Client: A tryptophan sits on a loop of this site, near a helix rich in arginines. The protein is a bacterial member of the GIY-YIG superfamily, predicted to be an endonuclease.

The target sequence is: MYCRCFYVYMLTNKTNSVIYTGVTNNLVRRVFEHKRKWTKGFTEKYNVDKLVYYEVFDHIEMAIRREKQIKGYTRNKKEDLINAVNPVKEELYHNGHITKLPSQNKDTNPSLRGPSRGLSL

The starting design, an 89-residue minibinder, is: MSIEKVLKKLREVIKTGSEKAKDDFMKALFKFLNELEKIMMSLSKGYTEEKEKKIKELKKKLYNSLKKIFKENPSFSFLYKPIKGFMAD

Predicted structure:
């Protein structure tokens, strides 16, 4: 059985003043498309194409729920997520390769959230 | 976007070698893949194994056709690795 991955990601512009949140089943392709401006809309219009954050999921429903949750965050909460793993907001996409981010471990999850799933499982 | 249309654009890359043909091929490939992704994401409430199977079959069919063309045209095999990455799940 093949492992499937889904990604929730955040892009910024050059000055880190705008944050876009999205979800995809192929992060490399999606970021390439944003950088080429082939996805028309907000990110194309405002040059939002720097990949600064992502999370990996093995179920599509979890990824879609997380993407909706992050979209509802204040800017400060989105920045807290980014700063935990990429405080300098460097580009994570390099010629078809994605920089690996450290796993985010949780001490104790609230009962309303499922267990954290690291890539080590 | 159809598999046949994507393959036609790849054959133009092989015929001409032009940067315009490469760009047209990549756009067609991404349009095809993005349509499949939209189907998958738009059906999150009604997602079924049947629709996932159809998506996998279409991607496999395109992948096998691309592989055959690159096997027949080894001087263009340098395009295969990035395309494989863009098609990965």
């Amino acid at each position: 059985m093949y492992c499937r991955c889904f990604y929730v990601y955040m892009l910024t512009n050059k000055t880190n003043s705008v944050i876009y949140t999205g979800v995809t089943n192929n992060l490399v392709r999606r970021v390439f498309e944003h950088k080429r401006k082939w996805t028309k809309g907000f990110t194309e219009k405002y040059n939002v194409d720097k990949l600064v954050y992502y999370e990996v999921f093995d179920h599509i429903e979890m990824a879609i729920r997380r993407e909706k949750q992050i979209k509802g965050y204040t800017r400060n909460k989105k920045e807290d997520l980014i700063n935990a793993v990429n405080p300098v907001k460097e580009e994570l996409y390099h010629n078809g390769h994605i920089t690996k981010l450290p796993s985010q471990n949780k001490d104790t999850n609230p009962s309303l959230r499922g267990p954290s799933r690291g890539l080590s499982l | 976007m159809s598999i046949e249309k994507v393959l036609k654009k790849l054959r133009e890359v092989i015929k001409t070698g032009s940067e315009k043909a490469k760009d047209d091929f990549m756009k067609a490939l991404f349009k095809f893949l993005n349509e499949l992704e939209k189907i998958m994401m738009s059906l999150s409430k009604g997602y079924t194994e049947e629709k996932e199977k159809k998506i996998k079959e279409l991607k496999k069919k395109l992948y096998n056709s691309l592989k055959k063309i690159f096997k027949e045209n080894p001087s263009f095999s340098f395009l295969y690795k990035p395309i494989k990455g863009f098609m990965a799940d």

How do they meet?

Consultant: The binder's second helix runs from the target's Trp38, past Arg29 and Arg30, to a hydrophobic patch around Ile60. Its fourth helix and tail lie by the target's Asn26. All structures and binding changes here are computed, with no measurement to confirm them. Each round alters the baseline, the best binder so far.

Client: What do Phe30→Glu, Glu52→Leu and Phe86→Leu do?

Consultant: The variant underperforms the starting design in silico. It docks differently: binder positions 30 and 86 leave the target's Arg29 and Phe32 for the Ile60 patch, while Leu52 gives up a salt bridge to target Arg4 and moves toward Trp38. Those aromatic rings may help set the orientation.

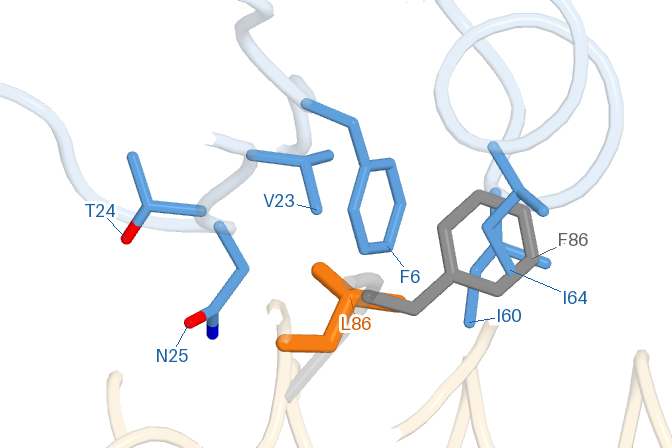
Phe86→Leu near target Val23, Thr24, Ile60 and Ile64, with the old binder laid onto the new pose (old side chain gray, new orange, target blue). Throughout, dashed lines are the polar contacts of just the one model drawn; the description keeps to bonds found in a majority of the models.

Client: And Glu37→Gln, Phe86→Thr and Asp89→Glu?

Consultant: Predicted binding is much weaker, with no reliable docking. In the baseline, Glu37 on the second helix forms salt bridges with the target's Arg29 and Arg30. Glutamine lacks that charge, but the loss of the Phe86 ring could also be responsible.

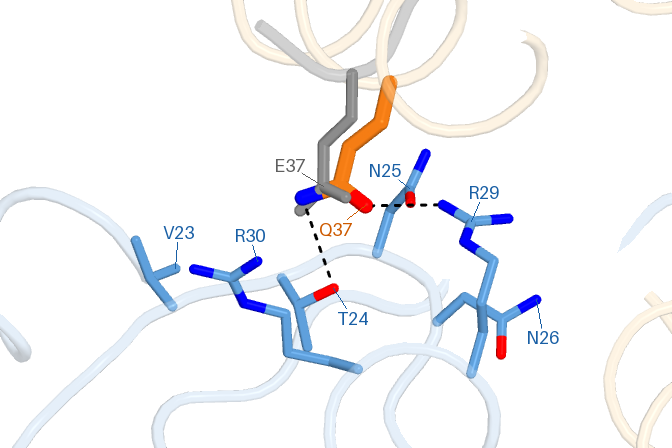
Glu37→Gln with target Thr24, Asn25, Arg29 and Arg30.

Client: What about Leu33→Asp alone?

Consultant: It is predicted to destabilize the complex severely. Leu33, on the second helix, rests against the target's Arg29, and with aspartate no convincing arrangement emerges. An arginine has a hydrocarbon stem as well as a charged tip, and this position apparently needs to give it nonpolar cover.

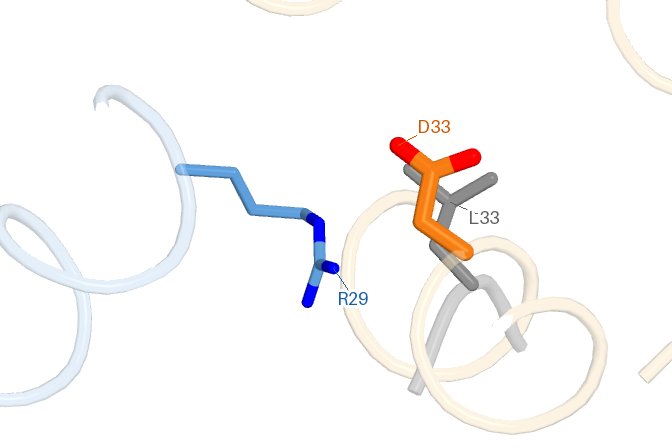
Leu33→Asp beside target Arg29.

Client: How does Asp89→Asn fare?

Consultant: It outperforms the baseline in silico and takes its place. Aspartate at the binder's very end only grazes the target's Cys5 and Asn25. Asparagine hydrogen-bonds to both backbones and leans on Arg4, probably helped by an amide that can donate hydrogen bonds. Elsewhere, binder Met26, Met41 and Ala88 gain contacts with target Leu119, Asn25 and Tyr2, respectively.

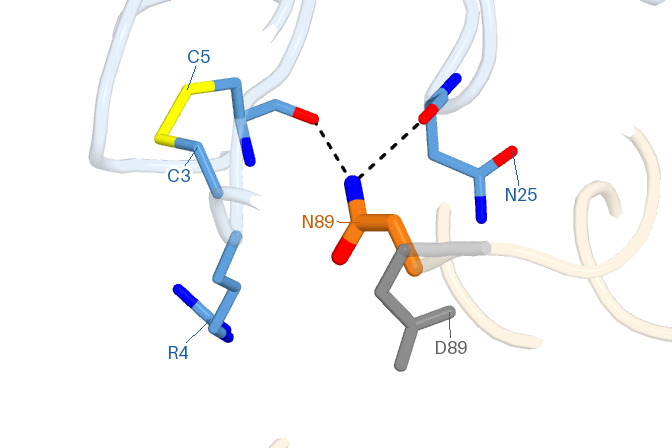
Asp89→Asn with target Arg4, Cys5 and Asn25, the old binder laid onto the new pose.

Client: And Glu52→Asp?

Consultant: Predicted binding is essentially unchanged, so the baseline keeps glutamate. Either acid reaches from the third helix to form a salt bridge with target Arg4, suggesting some freedom in length.

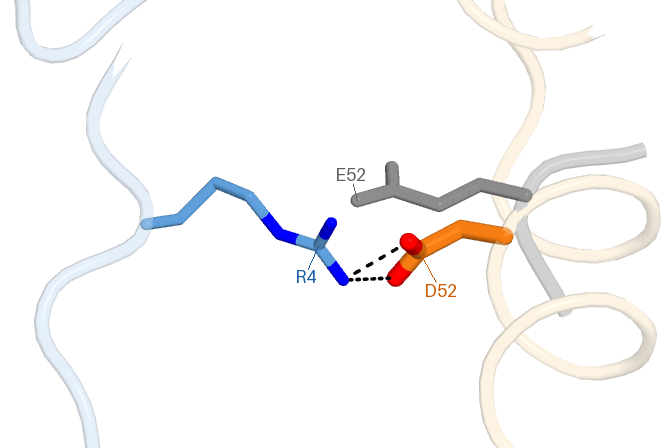
Glu52→Asp beside target Arg4.

Client: What happens with Leu33→Arg, Pro82→Leu and Phe86→Leu?

Consultant: They underperform badly in silico, leaving the docking uncertain. Arg33 would put a positive charge beside the target's Arg29. On the fourth helix, the baseline's Pro82 touches target Leu119, and Phe86 covers Val28, Arg29, Phe32 and Leu119, so several supports change at once.

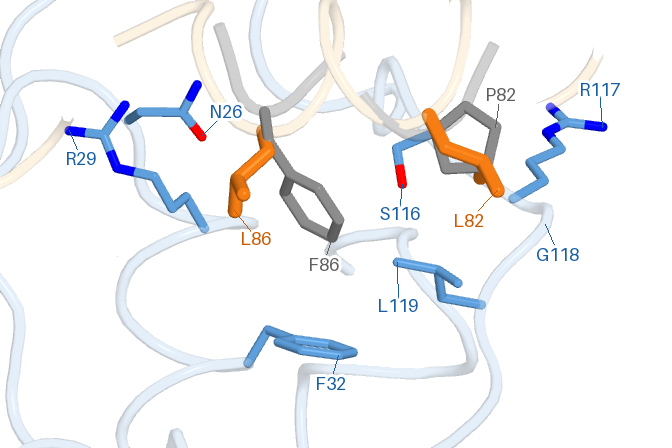
Phe86→Leu and Pro82→Leu near target Arg29, Phe32 and Leu119, the variant laid onto the earlier design's pose.

Client: And Met40→Arg with Pro82→Leu and Phe86→Leu?

Consultant: Predicted binding is again far weaker. Arg40, on the second helix, loses methionine's contact with target Ile60 and brings its charge near Arg4. Leu82 shifts from target Leu119 to Ser120. Leu86 keeps its backbone hydrogen bonds but loses Val28, Phe32 and Leu119. Repulsion and thinner packing may both contribute.

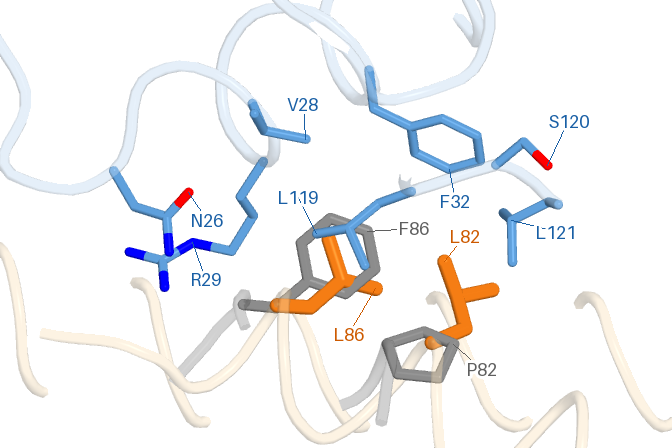
Phe86→Leu and Pro82→Leu with target Arg29, Phe32, Leu119 and Ser120.

Client: What of Asp23→Leu, Lys27→Ile and Glu37→Leu?

Consultant: Together they are predicted to destabilize the complex greatly, and no dependable fit appears. These nonpolar replacements along the second helix remove the acids paired with target Arg36, Arg29 and Arg30, plus the lysine lying against Trp38. That plausibly leaves the arginines short of partners.

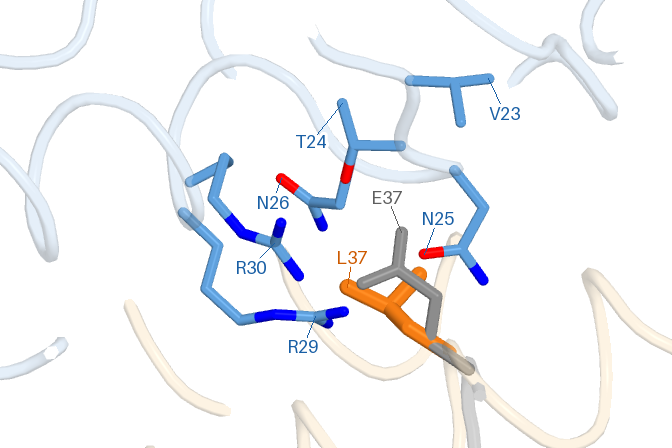
Glu37→Leu near target Thr24, Arg29 and Arg30, the variant laid onto the earlier design's pose.

Client: How about Phe30→Leu, Glu37→His and Ala88→Trp?

Consultant: This set falls far below the baseline in silico, with no trustworthy placement. Histidine cannot supply Glu37's negative charge, leucine shrinks the group beside target Trp38, and tryptophan adds bulk to the tail near Tyr2. Their effects cannot be separated.

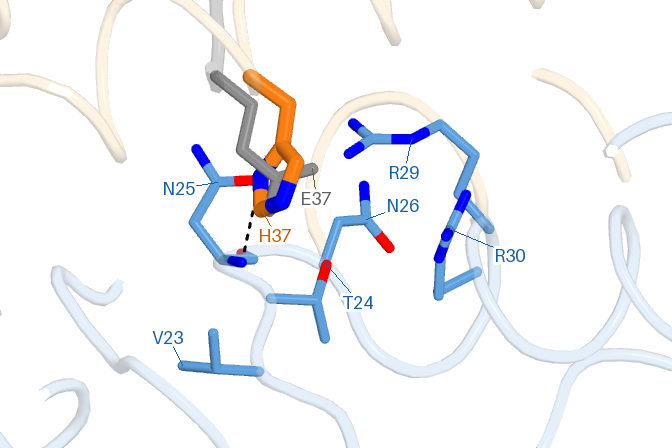
Glu37→His with target Thr24, Asn25, Arg29 and Arg30.

Client: And Met40→Trp, Phe86→Tyr and Met87→Tyr?

Consultant: Predicted binding is much weaker. Trp40 still meets the target's Phe6 and Ile60, and position 87 still only brushes Asn26. Tyr86, however, touches Val28 and Pro115, losing Arg29, Phe32, Leu119 and its backbone hydrogen bonds. Its added hydroxyl may not fit where phenylalanine sits.

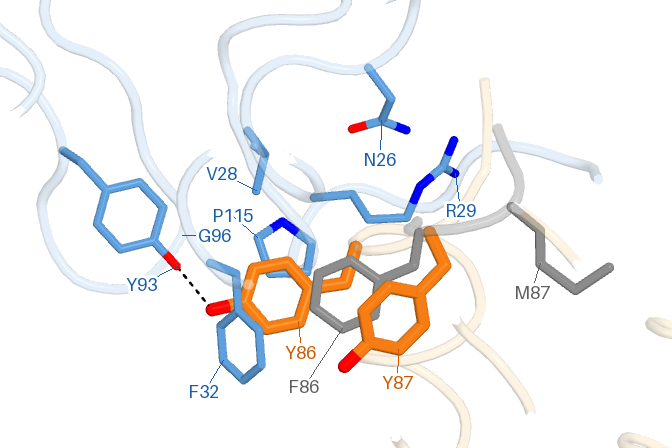
Phe86→Tyr and Met87→Tyr with target Asn26, Val28, Arg29, Phe32 and Pro115.

Client: What comes of Asp23→Asn, Met26→His and Lys45→Thr?

Consultant: They underperform in silico. The salt bridge from position 23 to target Arg36 becomes a neutral hydrogen bond, and His26 keeps Trp38 but loses Leu119. Loop position 45 has no lasting contact either way, so the second-helix replacements seem likelier causes.

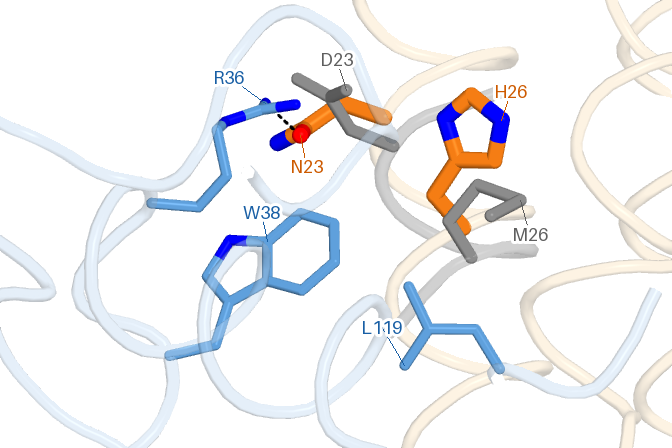
Met26→His and Asp23→Asn with target Arg36, Trp38 and Leu119.

Client: And Phe30→Leu, Lys81→Gln and Asn89→Leu?

Consultant: The combination is predicted to destabilize the complex sharply. Leu30 keeps the same target neighbors as phenylalanine, and position 81 gives up only glancing contacts. Leu89 loses the tail's hydrogen bonds to target Cys5 and Asn25, making it the leading suspect, though binder Met26, Met40 and Met41 also shed contacts.

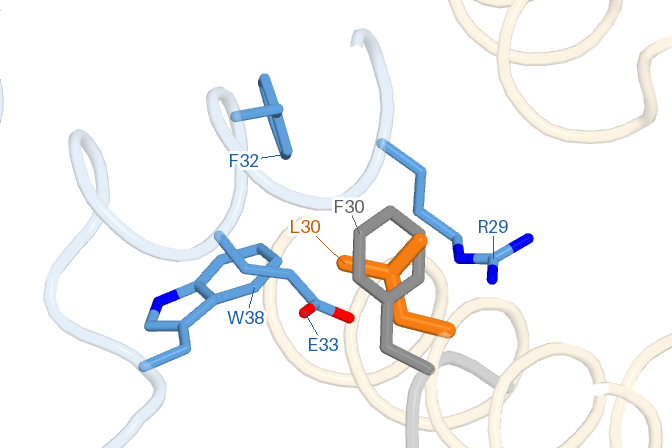
Phe30→Leu among target Arg29, Phe32, Glu33 and Trp38.

Client: What about Lys45→Arg, Lys84→Ile and Asn89→Ala?

Consultant: Predicted binding is weaker. Positions 45 and 84 hardly engage the target before or after. Ala89 merely skims the residues that asparagine hydrogen-bonds to, again suggesting that the amide secures the tail.

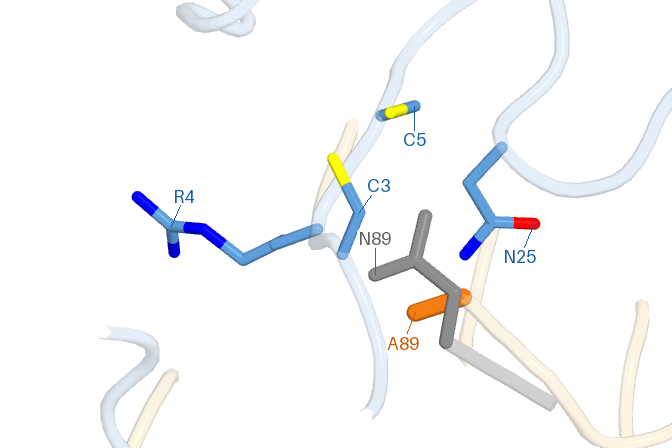
Asn89→Ala with target Cys3, Arg4, Cys5 and Asn25.

Client: And Met26→Val, Leu33→Ser and Glu37→Ser?

Consultant: The variant underperforms by a wide margin in silico and finds no credible binding position. All three shorten the second helix's side chains, and serines probably offer target Arg29 neither nonpolar cover nor an opposing charge.

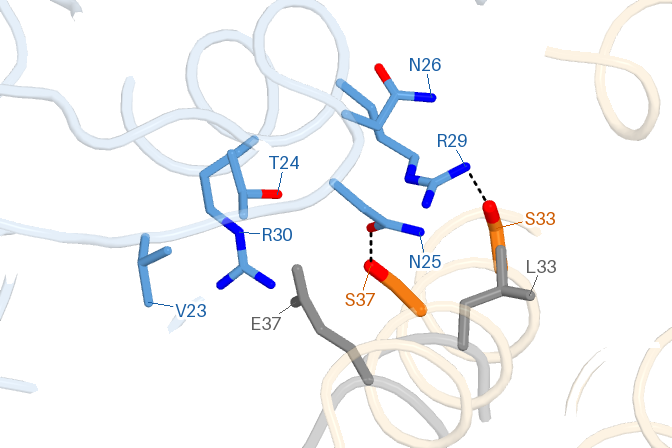
Glu37→Ser and Leu33→Ser with target Thr24, Asn25, Arg29 and Arg30.

Client: What does Glu37→Val do by itself?

Consultant: Predicted binding is far weaker. Valine makes only faint contact with the target's Asn25 and Arg29. Gone are the salt bridges to Arg29 and Arg30 and the hydrogen bonds to Thr24 and the Asn25 backbone. This isolates position 37, and may explain much of the loss in earlier combinations that replace it.

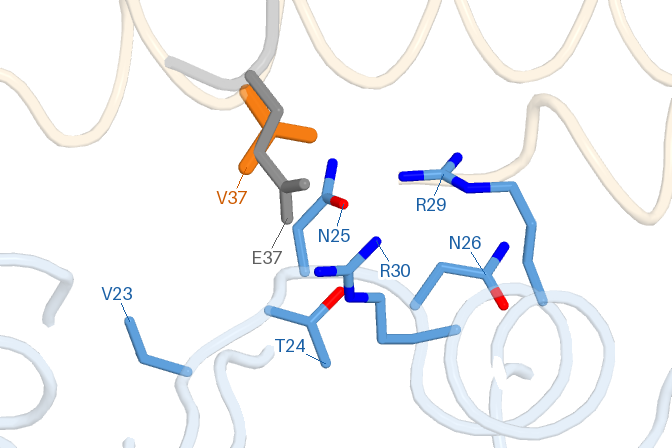
Glu37→Val with target Thr24, Asn25, Arg29 and Arg30.

Client: How do Lys27→Arg, Phe30→Tyr and Lys59→Arg fare?

Consultant: They are predicted to destabilize the complex considerably. Arg27 stays against target Trp38, Tyr30 trades Phe32 for a hydrogen bond to Arg30, and Arg59 on the third helix loses a marginal touch on Asn25. Some packing shifts elsewhere, but the contacts do not readily explain so large a drop.

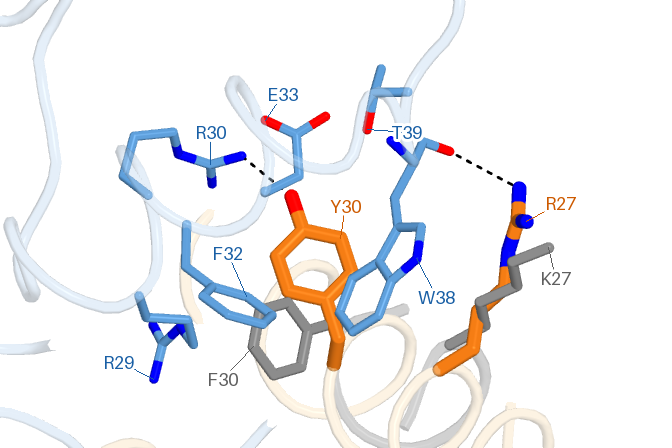
Phe30→Tyr and Lys27→Arg with target Arg29, Arg30, Phe32 and Trp38.

Client: And Asp23→Glu, Met26→Leu and Gly85→Leu?

Consultant: These outperform the baseline in silico, and all carry forward. Leu85, on the fourth helix, keeps glycine's backbone hydrogen bond to target Asn26 and adds a side chain against Val28. Leu26 holds Trp38 while exchanging Leu119 for Phe32, and Glu23 trades the Arg36 salt bridge for contact with Trp38. Extra nonpolar packing is a plausible reason, though no single replacement can take credit.

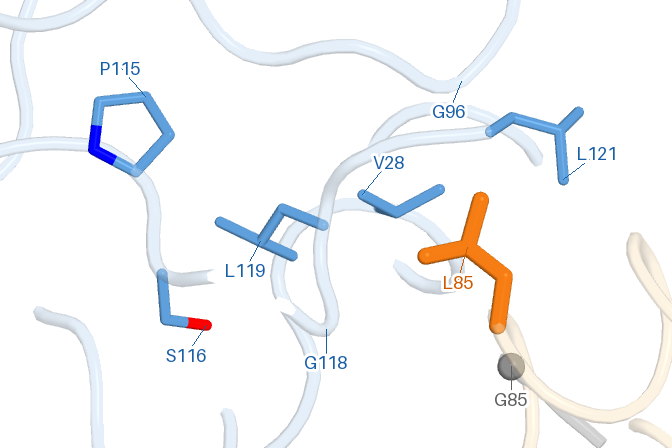
Gly85→Leu with target Val28, Pro115 and Leu119.

Client: What about Phe30→Ile, Ser44→Glu and Leu58→Lys?

Consultant: Predicted binding is about the same, so the baseline stands. Ile30 retains the target's Arg29, Phe32, Glu33 and Trp38, suggesting that a ring is not essential there. Glu44 and Lys58 make no sustained contact. Binder Leu43 gains target Ile64, while Glu37 loses its hydrogen bond to the Asn25 backbone.

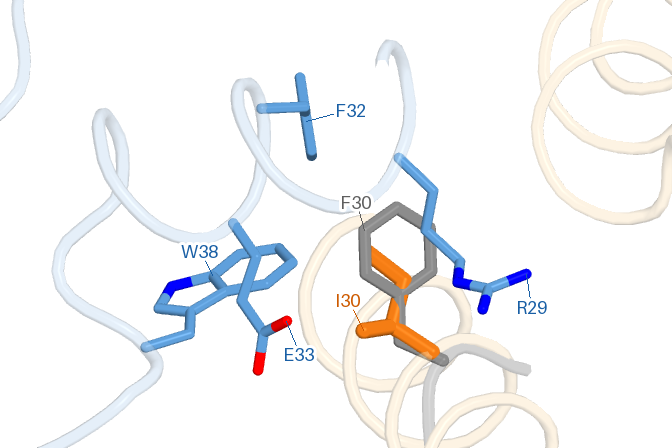
Phe30→Ile among target Arg29, Phe32, Glu33 and Trp38.

Client: And Asn34→Asp, Met40→Leu and Pro82→Met?

Consultant: The trio is predicted to stabilize the complex and becomes the baseline. On the second helix, Asp34 turns hydrogen bonds with target Arg29 and Arg30 into salt bridges, though it sits near the like-charged Glu33. Leu40 keeps target Ile60 but loses Phe6. Met82 reaches Leu119 and Leu121, where proline has no steady contact in the preceding baseline. Charge pairing and added packing may both help.

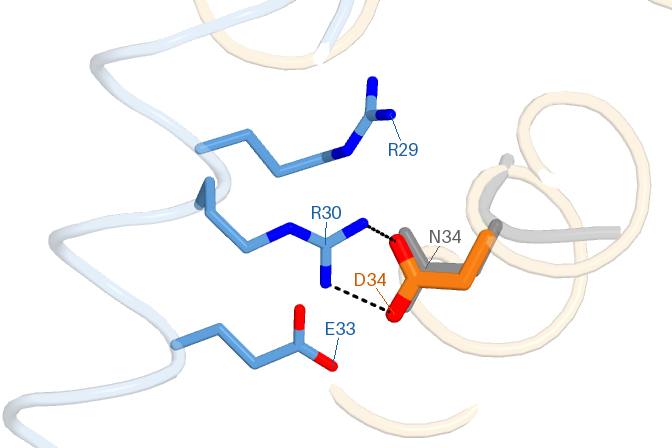
Asn34→Asp with target Arg29, Arg30 and Glu33.

Client: Which design comes out best overall?

Consultant: That one. Its predicted binding is far stronger than the starting design's, and its interface is modelled with confidence, with Glu23 now both touching target Trp38 and pairing with Arg36. It carries Asp23→Glu, Met26→Leu, Asn34→Asp, Met40→Leu, Pro82→Met, Gly85→Leu and Asp89→Asn.

Its sequence is: MSIEKVLKKLREVIKTGSEKAKEDFLKALFKFLDELEKILMSLSKGYTEEKEKKIKELKKKLYNSLKKIFKENPSFSFLYKMIKLFMAN

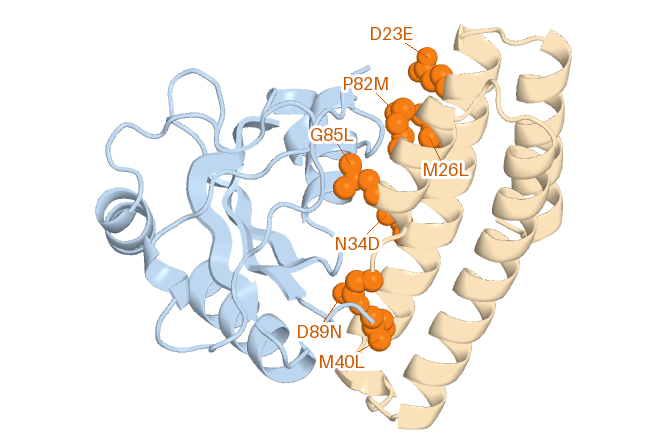
The whole final complex, target pale blue and binder pale orange, with side chains that differ from the start as orange spheres.

Client: So what does this target want from a binder?

Consultant: The predictions favor surrounding the target's Arg29 and Arg30 with both charge and nonpolar cover. Single replacements give the firmest support to binder Glu37 for salt bridges and hydrogen bonds, Leu33 against Arg29, and Asn89 for bonding to the target's backbone. Either acid serves at position 52, opposite Arg4.

Combined replacements suggest acids at binder positions 23 and 34, phenylalanine or isoleucine at 30, and phenylalanine at 86. They also favor nonpolar side chains at 26 beside target Trp38, at 40 beside Ile60, at 82 beside Leu119 and Leu121, and at 85 beside Val28.

The predictions argue against removing the charge at 37, making 33 charged or polar, or losing the amide at 89. With less certainty, they also discourage arginine at 40 and tyrosine in place of the phenylalanines at 30 and 86.